Mutating a minibinder against a Heliomicrobium DUF192 protein

The target, a DUF192 domain-containing protein from Heliomicrobium: MLTPLYQLAIEPHGAAARLLLPVWVDLADSFWRRLRGLLDETVLPPDRGLLLTPCNQIHTVGMGFSIDALYLDGQGVIVDMDEALPPGRLGRRRSGAWSTLELAAGTASRLALQKGHRLRFTPA

The starting minibinder, 86 residues long: NSEYSDVLSEDQLELIRTIFRRLFRHRGMPEEEGERIYNKYLKEFAEDLRKHIDLGITDEVYEEHFLKMLINIMREMEERGFNVFV

Modelled complex:
């Protein structure tokens, strides 16, 4: 089993200390790693995520399950979201996004993540 | 087969082929029709990549042209009545 590189954290308003979330994130920082990940037939576990960087547009072509996609600017702020994005879709380009965090469908709601929240990726 | 070996490894080519075969199957496109569309745009994809061989094909170049290929294939599927944007 692969060890994820990061643990997801949220930074509250006012730049207070980070709050760790029970989600462990792998980094997809190459085109071919991202493309190979699309063919994974295993549903993302509710405690796992994939950070695509750089990435301001995603697709679910080749996937067999829905995901939550959180679009992040260069400061880690959620600028847009696709909740429960079905397989076989090409997402709209988000020019304000620098990276995209893919989570199991329903995770954004479960963790009360919303536009404007600042995410951090803390070394695991 | 080495037709695209200057820009894509065999493993990379099979990965791309699998992605589009899943798209075609998911939307009910007949295999022969899907392969014809795929081969057309794969050729364009490879030609675009070849323009970058001298300076090196970066991940950004692969992604830019792959998304172009994906958009073109999805558009052609839509024009033929295979709704890909529902």

The site on the target combined a helical stretch, bearing Phe31, Trp32, Arg34, Leu35 and Arg36, with loops that included Leu39, His59, Val61, Gly62 and the run from Pro87 to Leu90. The binder met it mainly with its first and third helices. All structures and binding changes here were predicted computationally, and none was confirmed by measurement. Each variant was compared with the parent sequence, meaning the best design up to that point.

1. Benchmarked against the parent sequence, the variant combining leucine 15 to methionine, phenylalanine 66 to tyrosine and leucine 70 to tryptophan ranked lower for predicted binding. Met15 lost the target's Leu35, and Tyr66 lost its His59. Trp70 kept leucine's partners, but the binder's Ile71 and Met74 came away from target Leu90. The bulky indole may have disturbed the packing, though no single mutation could be blamed.

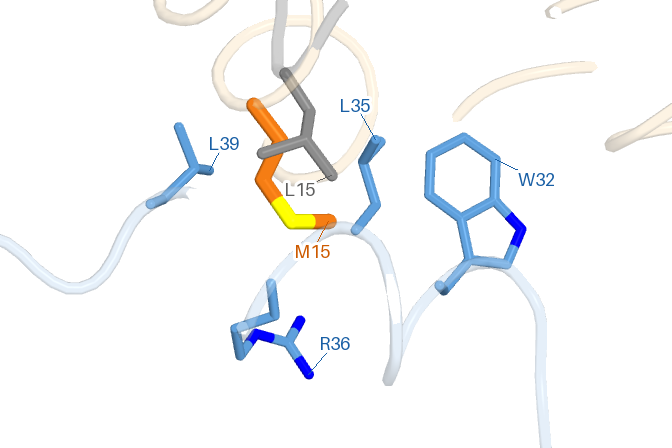
Leucine 15 to methionine beside target Trp32, Leu35, Arg36 and Leu39, with the old side chain gray, the new one orange and target residues blue. Dashes in these pictures mark polar contacts in a single prediction; the text goes by what most predictions agree on, which may be fewer bonds.

2. With arginine 27 to tyrosine, the binder showed a gain in predicted affinity. Arg27, on the first helix, had hydrogen-bonded to the backbone of target Gly88 but placed a positive charge near Arg89. Tyrosine kept that bond, lay against Gly88 and hydrogen-bonded to Arg89, while the binder's His26 engaged target Pro87. Relieving the repulsion and fitting the loop more closely probably both helped. The mutation was carried forward.

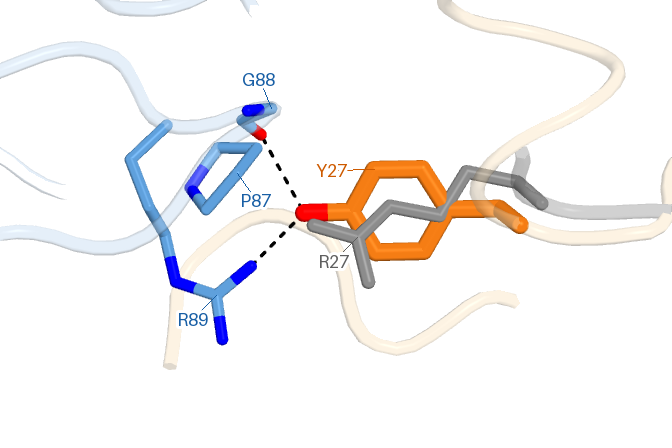
Arginine 27 to tyrosine, with target Pro87, Gly88 and Arg89.

3. Together, leucine 8 to isoleucine, leucine 15 to phenylalanine and tyrosine 62 to lysine were predicted to weaken the interface greatly. Ile8 still touched the target's Trp32, but Phe15 lost Trp32, Leu35 and Arg36, keeping only Leu39. Lys62 lacked the ring that had rested on target Phe31, and the binder's Asp59 also left that residue. The thinner cover over the target's helix was a plausible cause.

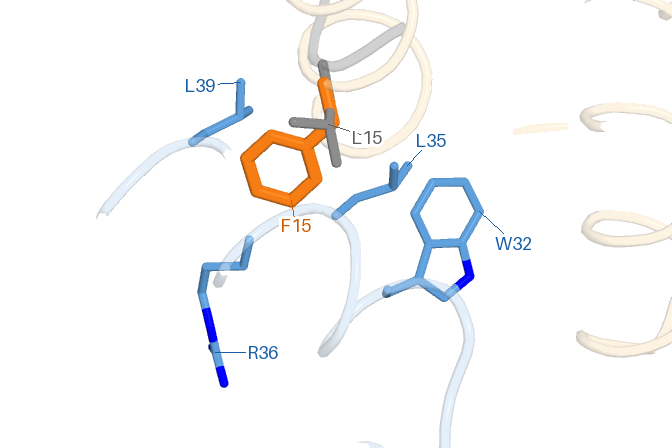
Leucine 15 to phenylalanine, with target Trp32, Leu35, Arg36 and Leu39.

4. Phenylalanine 66 to tyrosine, on its own, gave a binder predicted to be about as tight as the parent sequence. This third-helix ring still met the target's Phe31, Leu35 and His59, so there seemed to be room for a hydroxyl. The binder's Tyr27 lost its hydrogen bond to target Arg89 at no evident cost. The parent sequence stayed as it was.

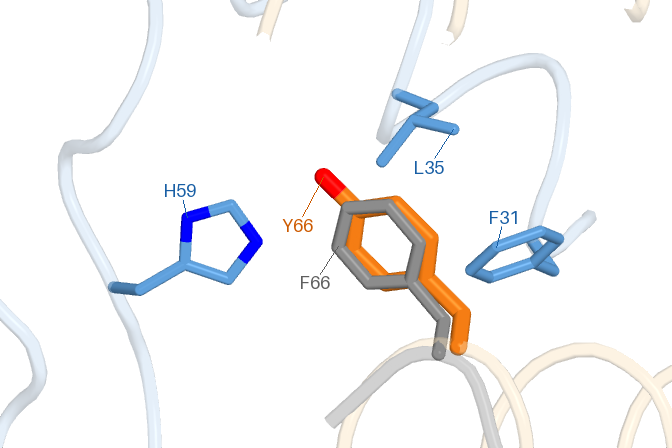
Phenylalanine 66 to tyrosine, with target Phe31, Leu35 and His59.

5. The modelled interface for aspartate 59 to proline was worse than that of the parent sequence. Asp59, on the third helix, had sat against the target's Phe31 and hydrogen-bonded to its backbone, whereas proline only grazed it. Proline's side chain cannot form that bond and can strain a helix, and either might explain the loss.

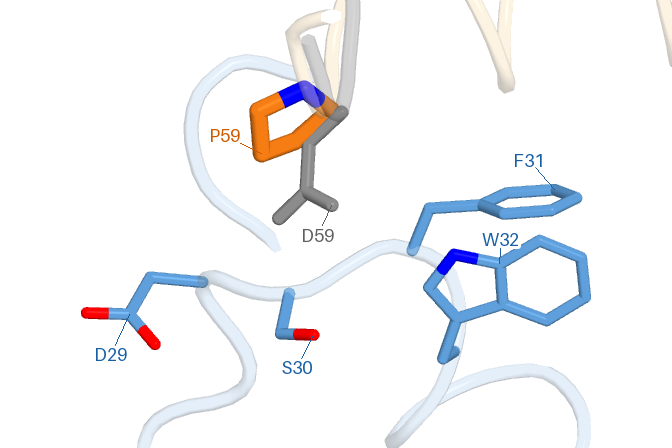
Aspartate 59 to proline, with target Asp29, Ser30, Phe31 and Trp32.

6. A variant carrying leucine 8 to threonine, leucine 15 to phenylalanine and glutamate 63 to methionine was predicted to be outperformed by the parent sequence. Thr8 stayed on the target's Trp32, but Phe15 again lost it. Met63 kept contact with target Phe31 and, being uncharged, gave up the salt bridge to Arg34. The three effects could not be separated.

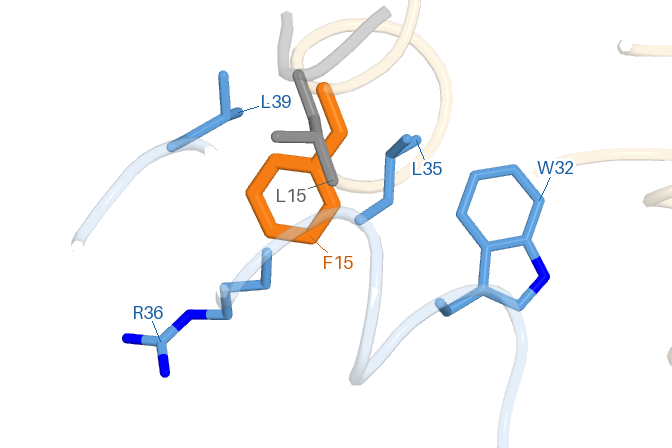
Leucine 15 to phenylalanine, with target Trp32, Leu35, Arg36 and Leu39.

7. Arginine 22 to methionine ranked below the parent sequence for predicted binding. From the first helix, Arg22 had hydrogen-bonded to the backbone of the target's Leu39 and Gly62. Methionine touched both residues but had no donor to offer them, suggesting that length alone was not enough. The binder's His26 also lost its hold on target Pro87.

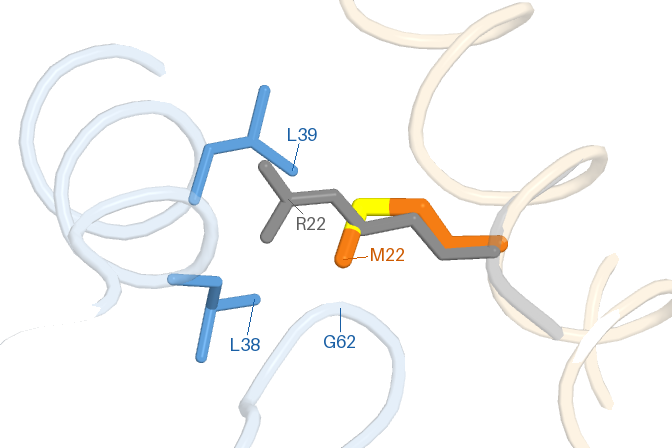
Arginine 22 to methionine, with target Leu38, Leu39 and Gly62.

8. The binder carrying phenylalanine 66 to asparagine showed essentially no change in predicted affinity and was not adopted. The small polar side chain kept the target's Phe31 but no longer reached Leu35 or His59. New contacts from the binder's Met74 to target Val61, and from its Val84 and Phe85 to target Leu90, may have compensated. A ring at position 66 appeared dispensable.

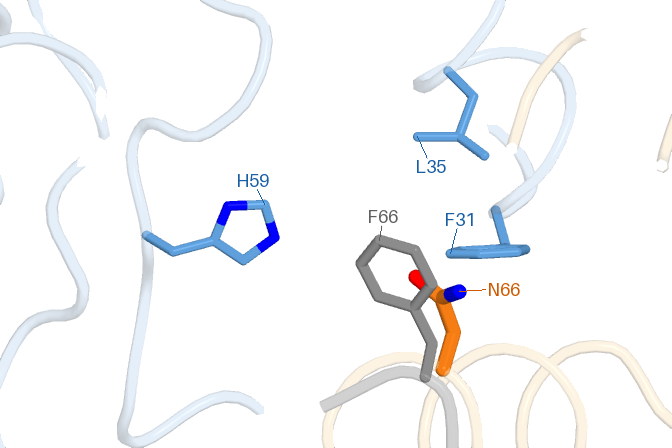
Phenylalanine 66 to asparagine, with target Phe31, Leu35 and His59.

9. Arginine 22 to alanine was predicted to weaken the interface. The short side chain touched only the target's Gly62, and the hydrogen bonds to the Leu39 and Gly62 backbone were gone. Methionine had lost the same bonds while preserving the packing, so arginine's polar tip was probably what mattered.

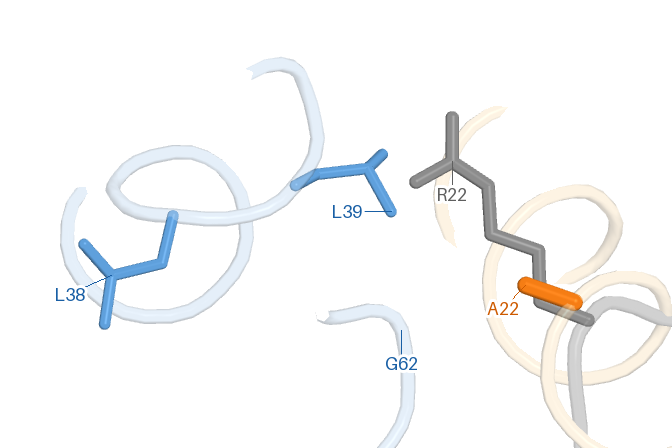
Arginine 22 to alanine, with target Leu38, Leu39 and Gly62.

10. Leucine 70 to phenylalanine produced a far looser binder in the prediction. Leu70, on the third helix, had nestled against the target's His59 and Val61. The ring kept Val61 but traded His59 for Leu90, and the binder's Phe66 lost His59 as well. As with the earlier tryptophan, an aromatic side chain may have been too bulky for this spot.

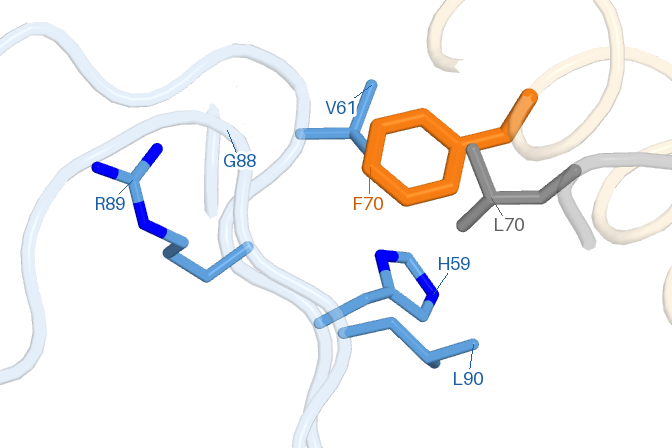
Leucine 70 to phenylalanine, with target His59, Val61, Gly88, Arg89 and Leu90.

11. The computed interface for leucine 67 to asparagine was poorer than the parent sequence's. Leu67, also on the third helix, had only brushed the target's Gln57, His59 and Leu90, and asparagine brushed just the first two. Farther off, the binder's His26 left target Pro87, and its Tyr27 stopped resting on Gly88. The leucine may have been helping to position the binder's helices.

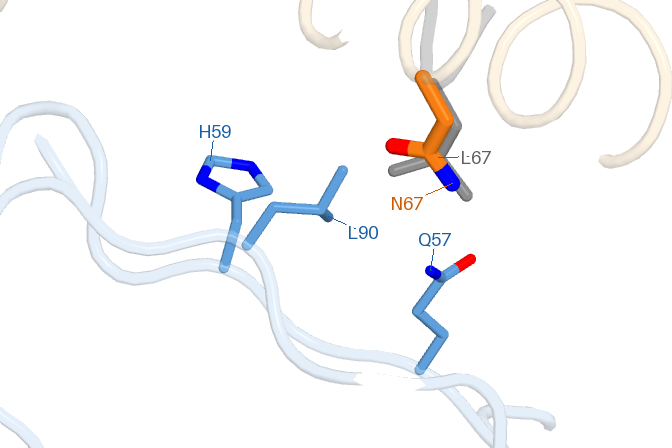
Leucine 67 to asparagine, with target Gln57, His59 and Leu90.

12. With isoleucine 71 to leucine, the variant was expected to outperform the parent sequence. Both side chains met the target's Leu90, and the binder's Leu70 now joined in. Moving the branch point away from the backbone may have let the third helix settle more snugly around this hydrophobic residue. The mutation was carried forward.

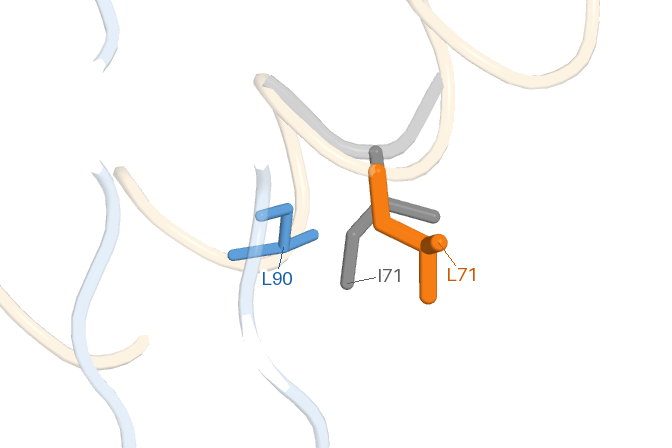
Isoleucine 71 to leucine, with target Leu90.

13. The aspartate 11 to glutamate variant ranked about level with the parent sequence for predicted binding. Asp11, on the first helix, had no lasting target contact, while the longer glutamate formed a salt bridge with Arg36. The binder's Leu15, however, lost target Trp32, Leu35 and Leu39. The changes may have cancelled, and the mutation was not kept.

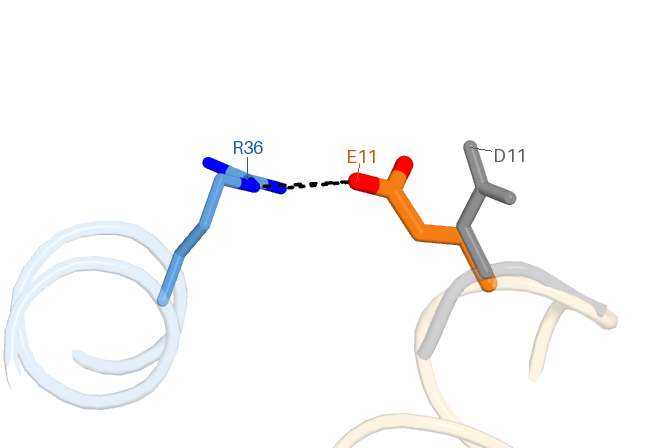
Aspartate 11 to glutamate, with target Arg36.

14. Glutamate 63 to aspartate brought no appreciable change in predicted affinity and was also set aside. The shorter acid, on the third helix, lost the salt bridge to the target's Arg34 and made only glancing contact with Phe31. That bridge apparently contributed little, as is common for charge pairs that compete with water.

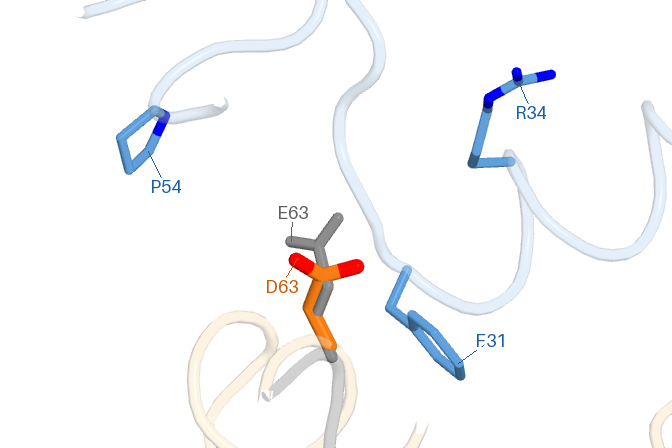
Glutamate 63 to aspartate, with target Phe31, Arg34 and Pro54.

15. Glutamine 12 to valine was predicted to weaken the interface severely. Valine still touched the target's Trp32, as glutamine had, but the binder's Leu8 and Leu15 both lost it, and His26 lost its hydrogen bond to target Pro87. Short and branched near the backbone, valine suits helices poorly and may have shifted the first helix against the indole.

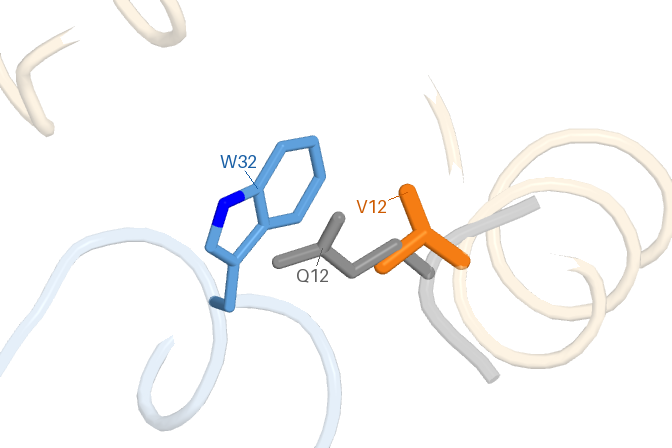
Glutamine 12 to valine, with target Trp32.

16. Combining serine 2 to asparagine, glutamate 63 to asparagine and phenylalanine 66 to tyrosine gave a binder predicted to be tighter than the parent sequence. Position 2 had no stable target contact before or after. Asn63 stayed on the target's Phe31, the binder's Asp59 took over the salt bridge to Arg34, and Tyr66 hydrogen-bonded to target His59. These bonds may have outweighed the packing lost by the binder's Leu15 and Thr18. Tyr66 alone had been neutral in an earlier parent sequence, so the credit went to the combination, and all three were carried forward.

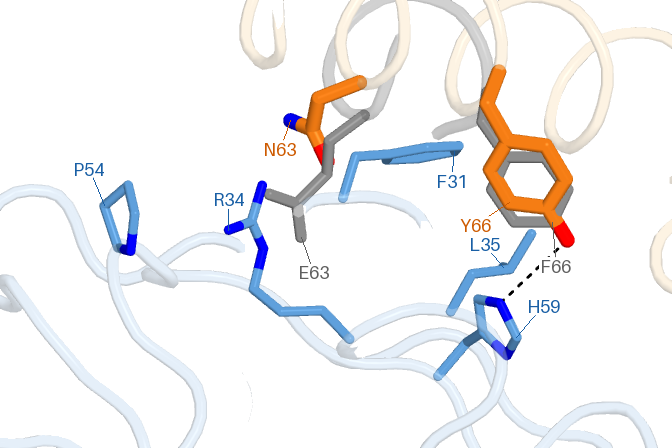
Phenylalanine 66 to tyrosine and glutamate 63 to asparagine, with target Phe31, Arg34, Leu35, Pro54 and His59.

17. The modelled interface with leucine 15 to isoleucine, methionine 74 to isoleucine and valine 86 to lysine was far worse than that of the parent sequence. Ile15 kept the target's Leu35 and Arg36 and added Leu39, but the shorter Ile74 lost Leu90. Lys86, like valine, scarcely met target Arg89, though it brought a like charge nearby. The binder's His26 and Tyr66 lost their hydrogen bonds to the target, and Asn63 left target Phe31. No one mutation could be singled out.

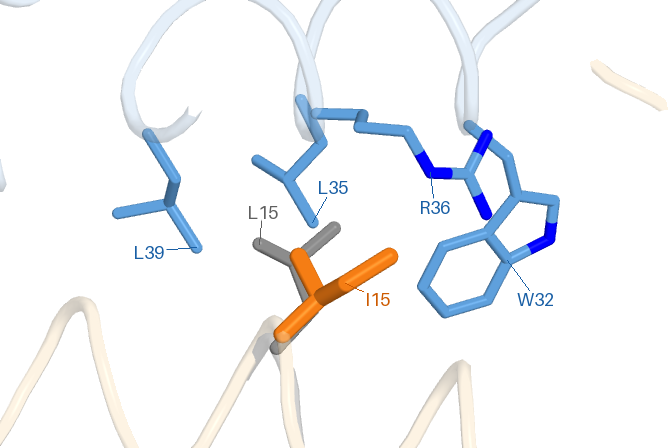
Leucine 15 to isoleucine, with target Trp32, Leu35, Arg36 and Leu39.

The best design overall was variant 16: NNEYSDVLSEDQLELIRTIFRRLFRHYGMPEEEGERIYNKYLKEFAEDLRKHIDLGITDEVYNEHYLKMLLNIMREMEERGFNVFV

It carried serine 2 to asparagine, arginine 27 to tyrosine, glutamate 63 to asparagine, phenylalanine 66 to tyrosine and isoleucine 71 to leucine. Its predicted binding was far better than that of the starting design, and its interface was modelled with confidence.

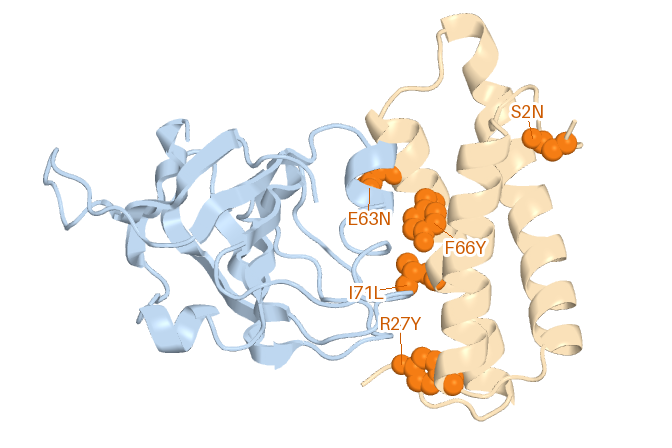
The final complex, with the target pale blue, the binder pale orange and the side chains that differ from the start as orange spheres.

The predictions favored close cover of the target's Phe31 and Trp32, supplied by the binder's Leu8, Gln12, Ile16 and Tyr62, with Leu15, Ile19 and Leu23 lining the neighboring surface from target Leu35 to Val61. Around the target's His59 and Leu90, they favored aliphatic side chains: leucine at binder positions 67, 70 and 71, alongside Met74. They also favored hydrogen bonds to the target's backbone, from the binder's Arg22 to Leu39 and Gly62, His26 to Pro87, Tyr27 to Gly88 and Asp59 to Phe31. Binder positions 63 and 66 were more forgiving, with asparagine and tyrosine in the best combination.

On the binder, the predictions argued against a positive charge at 27, an aromatic ring at 70, valine at 12, proline at 59, asparagine at 67 and side chains unable to donate hydrogen bonds at 22. Every variant that replaced Leu15 also fared worse, though always with other mutations present.